Shaping a nanobody against antibiotic biosynthesis monooxygenase

A glutamate on a helical face of the target, antibiotic biosynthesis monooxygenase from Pseudomonadota, lies where the starting nanobody's binding loops (CDR1, CDR2 and CDR3) converge. Every structure here is modeled, and every effect on binding is predicted rather than measured.

The target sequence: MITEIAEFKIRPEDRTAFLEAINRAAVAFLAKSEGYLGHSIYASQESPGRVVLQVRWASLEAHTVGFRQSPAFAQWREVIGPFFQSPPNVEHFDDVTAP

The starting nanobody: QWQLVESGGGLVQAGGSLRLSCTASGRTSDRGSRGWYRQTAGNEREWVAFITYKGLPFYADSVKGRFTISRDNAKNTVYLQMNSLKPEDTAVYYCARIRFDPRDDDVYYYWGQGTPVTVSS

Co-folded model of the target and the binder:
Amino acid sequence: MITEIAEFKIRPEDRTAFLEAINRAAVAFLAKSEGYLGHSIYASQESPGRVVLQVRWASLEAHTVGFRQSPAFAQWREVIGPFFQSPPNVEHFDDVTAP
Amino acid sequence: QWQLVESGGGLVQAGGSLRLSCTASGRTSDRGSRGWYRQTAGNEREWVAFITYKGLPFYADSVKGRFTISRDNAKNTVYLQMNSLKPEDTAVYYCARIRFDPRDDDVYYYWGQGTPVTVSS
């Protein structure tokens, strides 16, 4: 299992529209991808234009090959990408939280 | 060669309705997402509505409940039904095709010419 963390910068005035768009797009495209295990979307308290998406994947390749190279990914990016003020910062993490 | 052709703009009184159309010409099949944007003088283009190829619609808060986007993929056409129009809806309305390019990891816009809409009070 691997955790994807994606950070988006959007205009503060677009915050409500973006949150609706990403939530609906996550259900329609992201959550249907093979190897998807769950997601959370966080809106910053300090910075209204900063939003973080956390996705758990069965493997790194489920995200980087399975989803990112799919037709669903193109639709996902076509929905949320227009809101981006800068390229998203996307990284993958092992969960090292002690039991 | 590939073009977006808008129609349906005009002058209407507040409370009235208009239906905008946007047809993609020069292609027999277009699987791209489409959107409607609007622009007033001195301002950036404002997103209005968006629809995916499979027909999933999205709306800006300012038009939700008043505007409906739809598409007819057989005709390569997207529609914007605008009801309960207000003077603040006055703008030039642009159709756009939004295409994701995996090589650049970015989205690109292809714009129509725009169709003016004026809502008088």

That glutamate is target E78. Residues are numbered sequentially along each chain, not by an antibody scheme. Each round makes one substitution in the parent, the best design so far.

What happens with T52N, in CDR2? The predicted loss is large. Binder T52 rests against target F29, whereas the asparagine variant has no reliable placement on the target. Threonine's branched shape and methyl group may suit the aromatic ring better than a polar amide does.

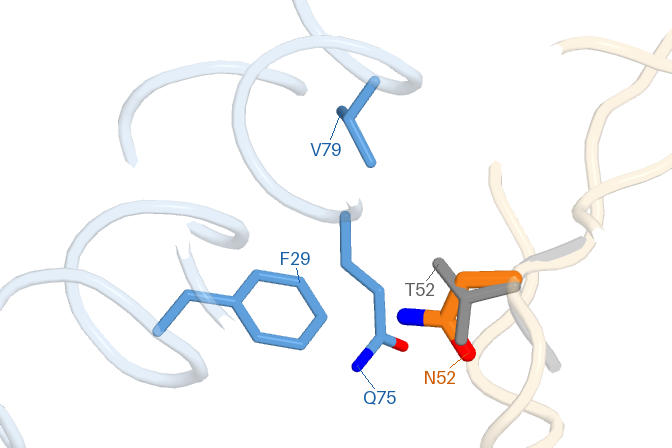
T52N laid onto the parent's pose, with the old side chain gray, the new one orange, and target F29, Q75 and V79 blue. Dashes in these pictures mark polar contacts in a single prediction; the text counts only contacts that most of the models share.

How does F100V fare in CDR3? Computed binding goes down sharply. The parent's F100 nestles against target F73, A74, R77 and E78, with a backbone hydrogen bond to E78. Valine leaves the binding geometry uncertain, probably because it is too short to span this patch.

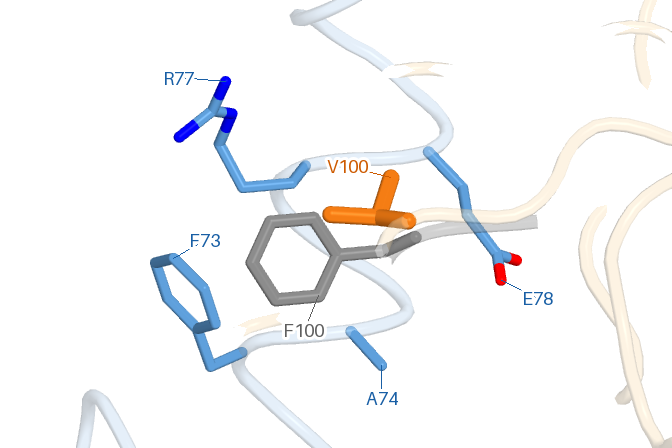
F100V beside target F73, A74, R77 and E78.

And F100L, at the same position? It is computed to be unfavorable, with no dependable pose. Leucine is longer than valine and also hydrophobic, but neither has the flat ring that the surface around target F73 seems to prefer.

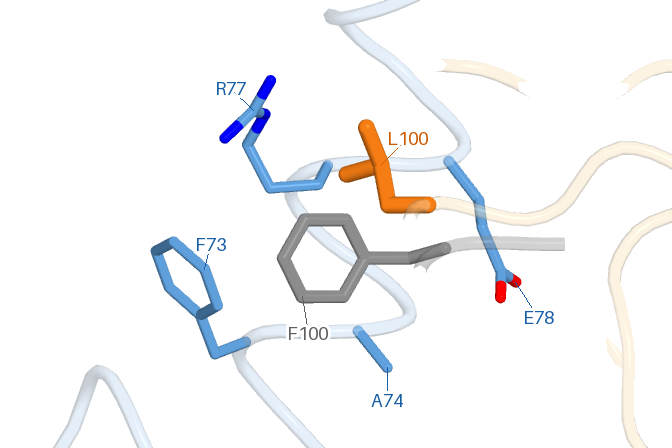
F100L laid onto the parent's pose, with target F73, A74, R77 and E78.

What does G32D do in CDR1? The predicted effect is negative. Binder G32 only grazes target E78, and the variant cannot be placed with confidence. Aspartate might repel that glutamate, or the loop may need glycine's flexibility.

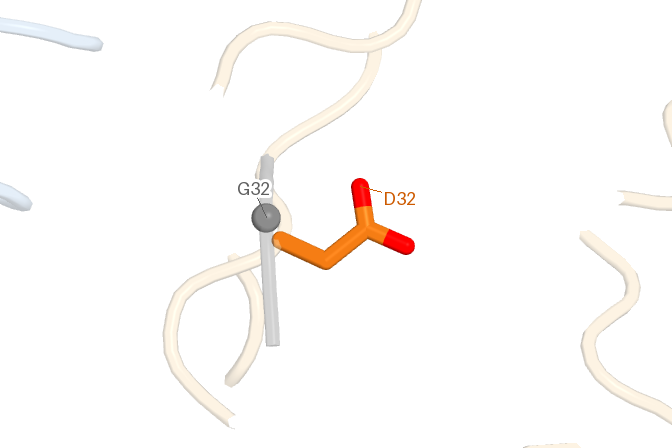
G32D laid onto the parent's pose, with no target residue close enough to draw.

Back in CDR2, what comes of F58D? It is predicted to destabilize the complex greatly. Binder F58 lies against target A21, R24 and V79, and no convincing arrangement emerges with aspartate. A short, charged side chain is probably a poor cover for this largely nonpolar patch.

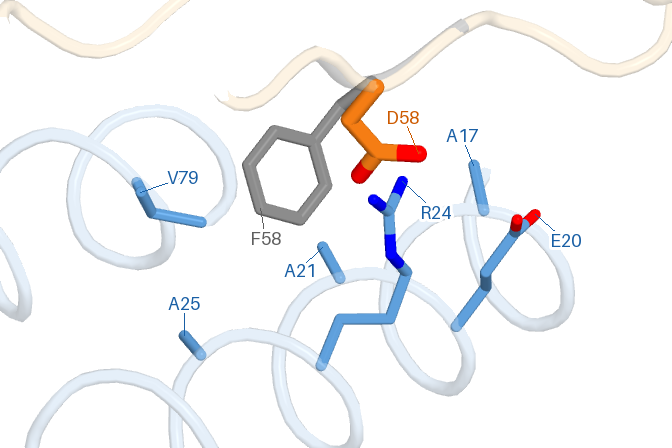
F58D laid onto the parent's pose, with target A17, E20, A21, R24, A25 and V79.

What about the opposite charge, F58K? This too is a large predicted loss, and its pose is unresolved. Since both charges fare badly, the likely common cause is removal of the ring that covers target A21 and V79.

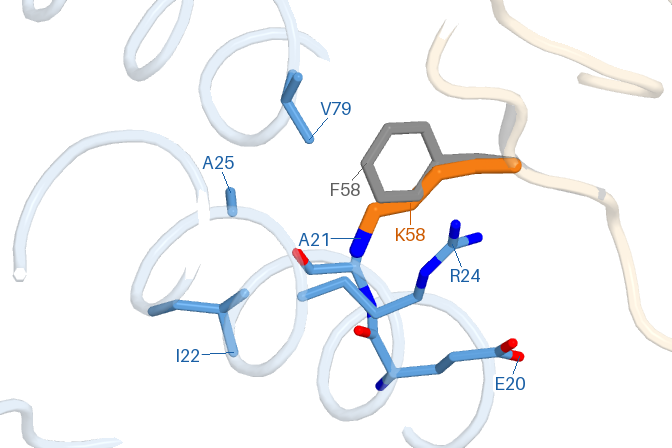
F58K laid onto the parent's pose, with target E20, A21, I22, R24, A25 and V79.

How does the complex respond to R103E, in CDR3? Computed binding goes up, and the variant becomes the parent. Neither side chain keeps a lasting contact with the target, so contacts do not explain the gain. Possibly a more negative loop suits target R68 and R77, which form salt bridges with binder D105.

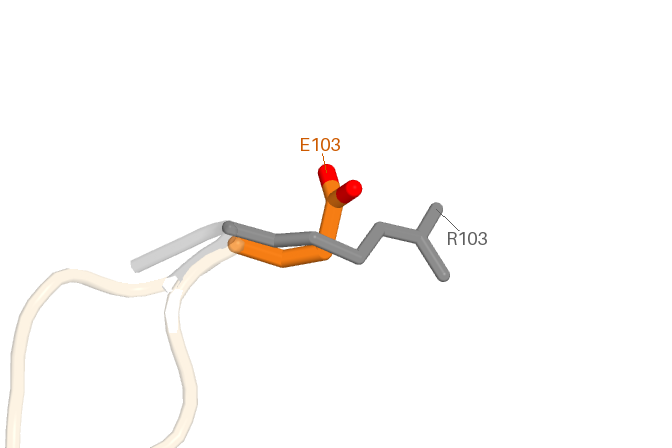
R103E, with no target residue close enough to draw.

Next door, what is the effect of P102L? It is computed to be strongly unfavorable. Binder P102 has no persistent target contact, yet the leucine variant lacks a trustworthy pose. Proline restricts the backbone, so it may hold CDR3 in a shape that presents binder F100 and D105.

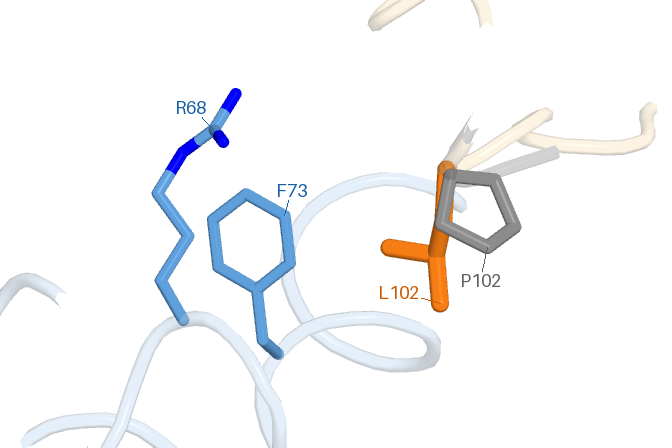
P102L with target R68 and F73.

Where does K54A, in CDR2, lead? It brings a predicted gain and is carried forward with R103E. Alanine gives up lysine's packing against target Q75 but keeps the backbone hydrogen bond to it. That bond may matter more here than a long, charged side chain.

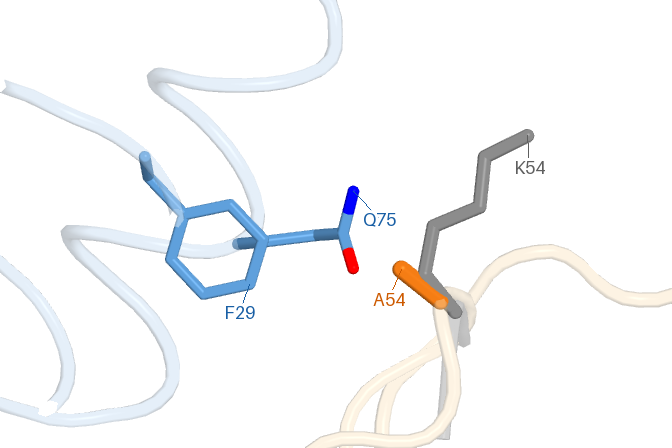
K54A with target F29 and Q75.

What follows from P57Q in the same loop? It is predicted to stabilize the complex and joins the parent. Glutamine retains proline's backbone hydrogen bond to target R24, while binder D61, in the framework, no longer sits near the like charge of target E20. A small adjustment that eases this repulsion could account for the gain.

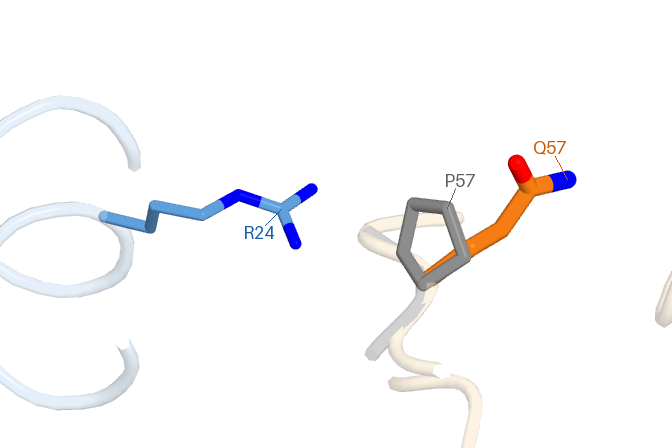
P57Q with target R24.

How does Y53S, also in CDR2, turn out? Computed binding goes down steeply. Binder Y53 packs against target Q75 and makes a backbone hydrogen bond to it; serine still hydrogen-bonds to Q75 but loses the packing. Binder T52 also stops packing against target Q75, binder L56 leaves target R24, and binder S33 loses its backbone bond to target E78. Binder D61 returns toward target E20. The interface seems to shift at a cost that a new salt bridge from binder R97 to target E78 cannot repay.

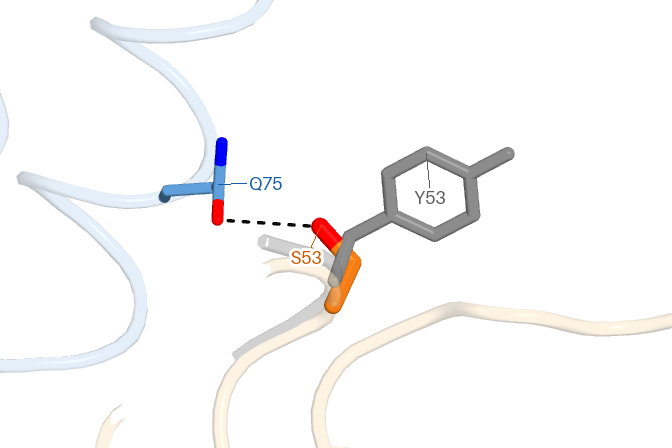
Y53S with target Q75.

What if T52S removes just a methyl group? The predicted effect is strongly negative. In this parent, T52 packs against target F29 and Q75 and hydrogen-bonds to Q75, while serine merely brushes target F29 and V79. Binder S33, Y53 and L56 also lose contacts with target E78, Q75 and R24, respectively. As with T52N, threonine's shape appears to matter, perhaps by seating the whole loop.

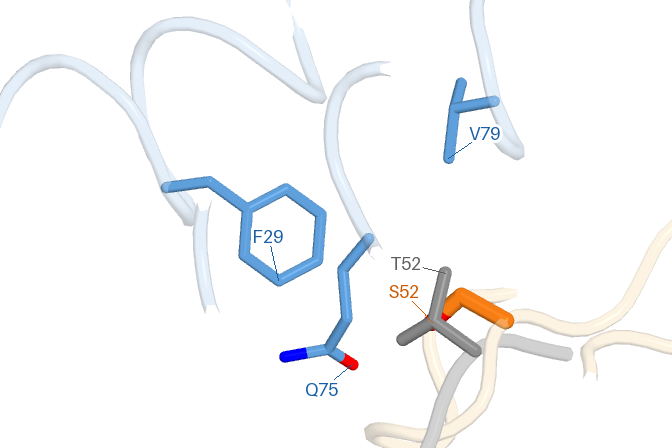
T52S with target F29, Q75 and V79.

What does F100L do in the current parent? This time the predicted loss is large. The phenylalanine's contacts with target F73, A74, R77 and E78 again give way to an uncertain pose, suggesting that the intervening substitutions have not relaxed the need for the ring.

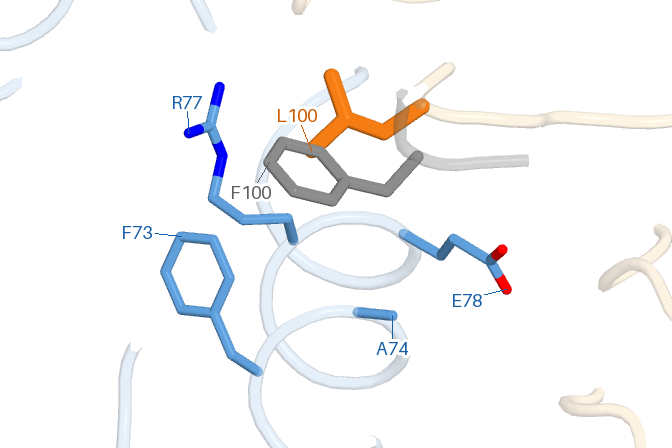
F100L with target F73, A74, R77 and E78.

In CDR1, what results from R31T? It is computed to be favorable and is kept. Arginine and threonine both only skim target E78, so the contacts leave this gain unexplained.

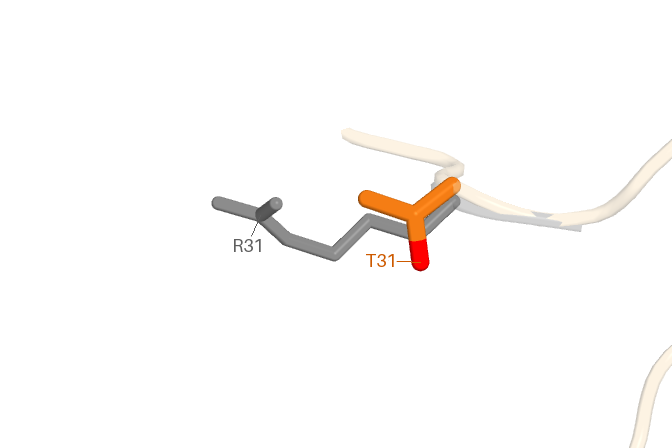
R31T, with no target residue near enough to show.

How does A54Y compare with this parent? It is predicted to destabilize the complex severely. Tyrosine packs against target Q75, but alanine's backbone hydrogen bond to that residue disappears. Together with K54A, this suggests that a small side chain best accommodates the close approach of the backbone.

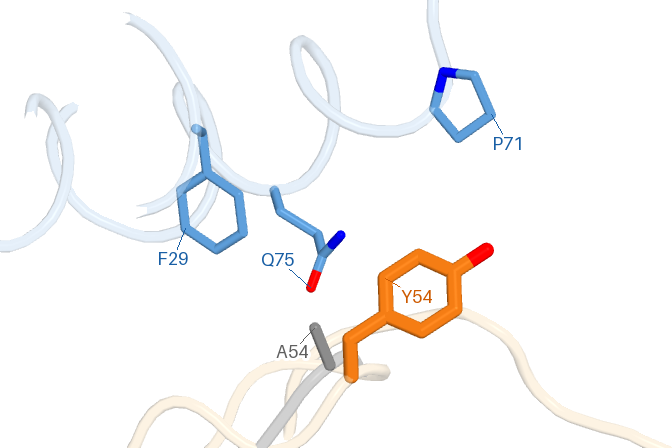
A54Y with target F29, P71 and Q75.

What happens when T52K puts a positive charge in CDR2? Computed binding goes far down. Lysine keeps threonine's contacts with target F29 and Q75, adding a hydrogen bond to the Q75 backbone and a salt bridge with target E78. Binder framework residues E44, W47 and D61 gain contacts with target R11, F83 and T16, respectively. However, the backbone hydrogen bonds from binder S33 to target E78, and from binder Y53 and A54 to target Q75, are lost. The longer side chain probably displaces the loops, and the added contacts do not compensate.

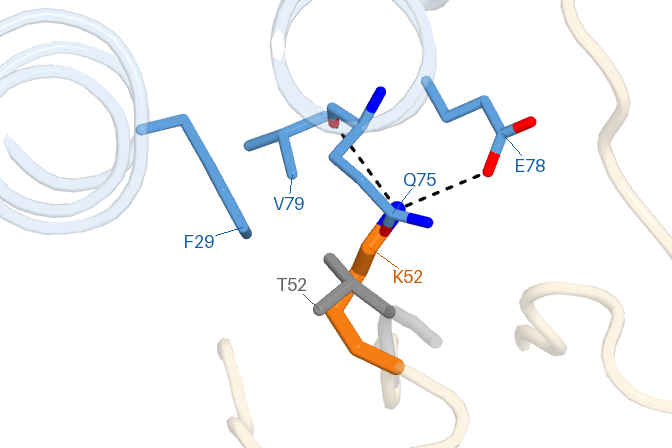
T52K with target F29, Q75, E78 and V79.

The best design carries R31T, K54A, P57Q and R103E. It shows a large predicted gain over the start, and its interface is modeled with confidence.

Its sequence: QWQLVESGGGLVQAGGSLRLSCTASGRTSDTGSRGWYRQTAGNEREWVAFITYAGLQFYADSVKGRFTISRDNAKNTVYLQMNSLKPEDTAVYYCARIRFDPEDDDVYYYWGQGTPVTVSS

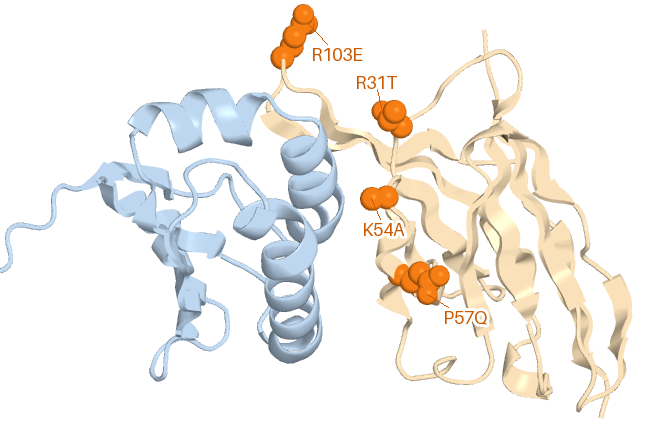
The whole final complex, with the target pale blue, the binder pale orange, and the side chains changed by R31T, K54A, P57Q and R103E as orange spheres.

What, then, does this target want from a binder? The predictions favor aromatic rings on its helices: binder F58 against target A21, R24 and V79, and binder F100 against target F73, A74, R77 and E78. They also favor a closely seated CDR2, with threonine at 52 beside target F29, tyrosine at 53 and a small residue at 54, preserving the backbone hydrogen bonds to target Q75. In the final model, binder S33, F50 and I98 surround target E78, binder D105 pairs with target R68 and R77, and binder K64 pairs with target E20, though no round tests these positions.

The predicted gains come where side chains contribute little direct contact, and most remove a positive charge, although charge is not isolated as the cause. The predictions argue against charge at binder position 58, smaller aliphatic residues at 100, aspartate at 32, leucine for the proline at 102, and new side-chain contacts bought at the expense of backbone hydrogen bonds.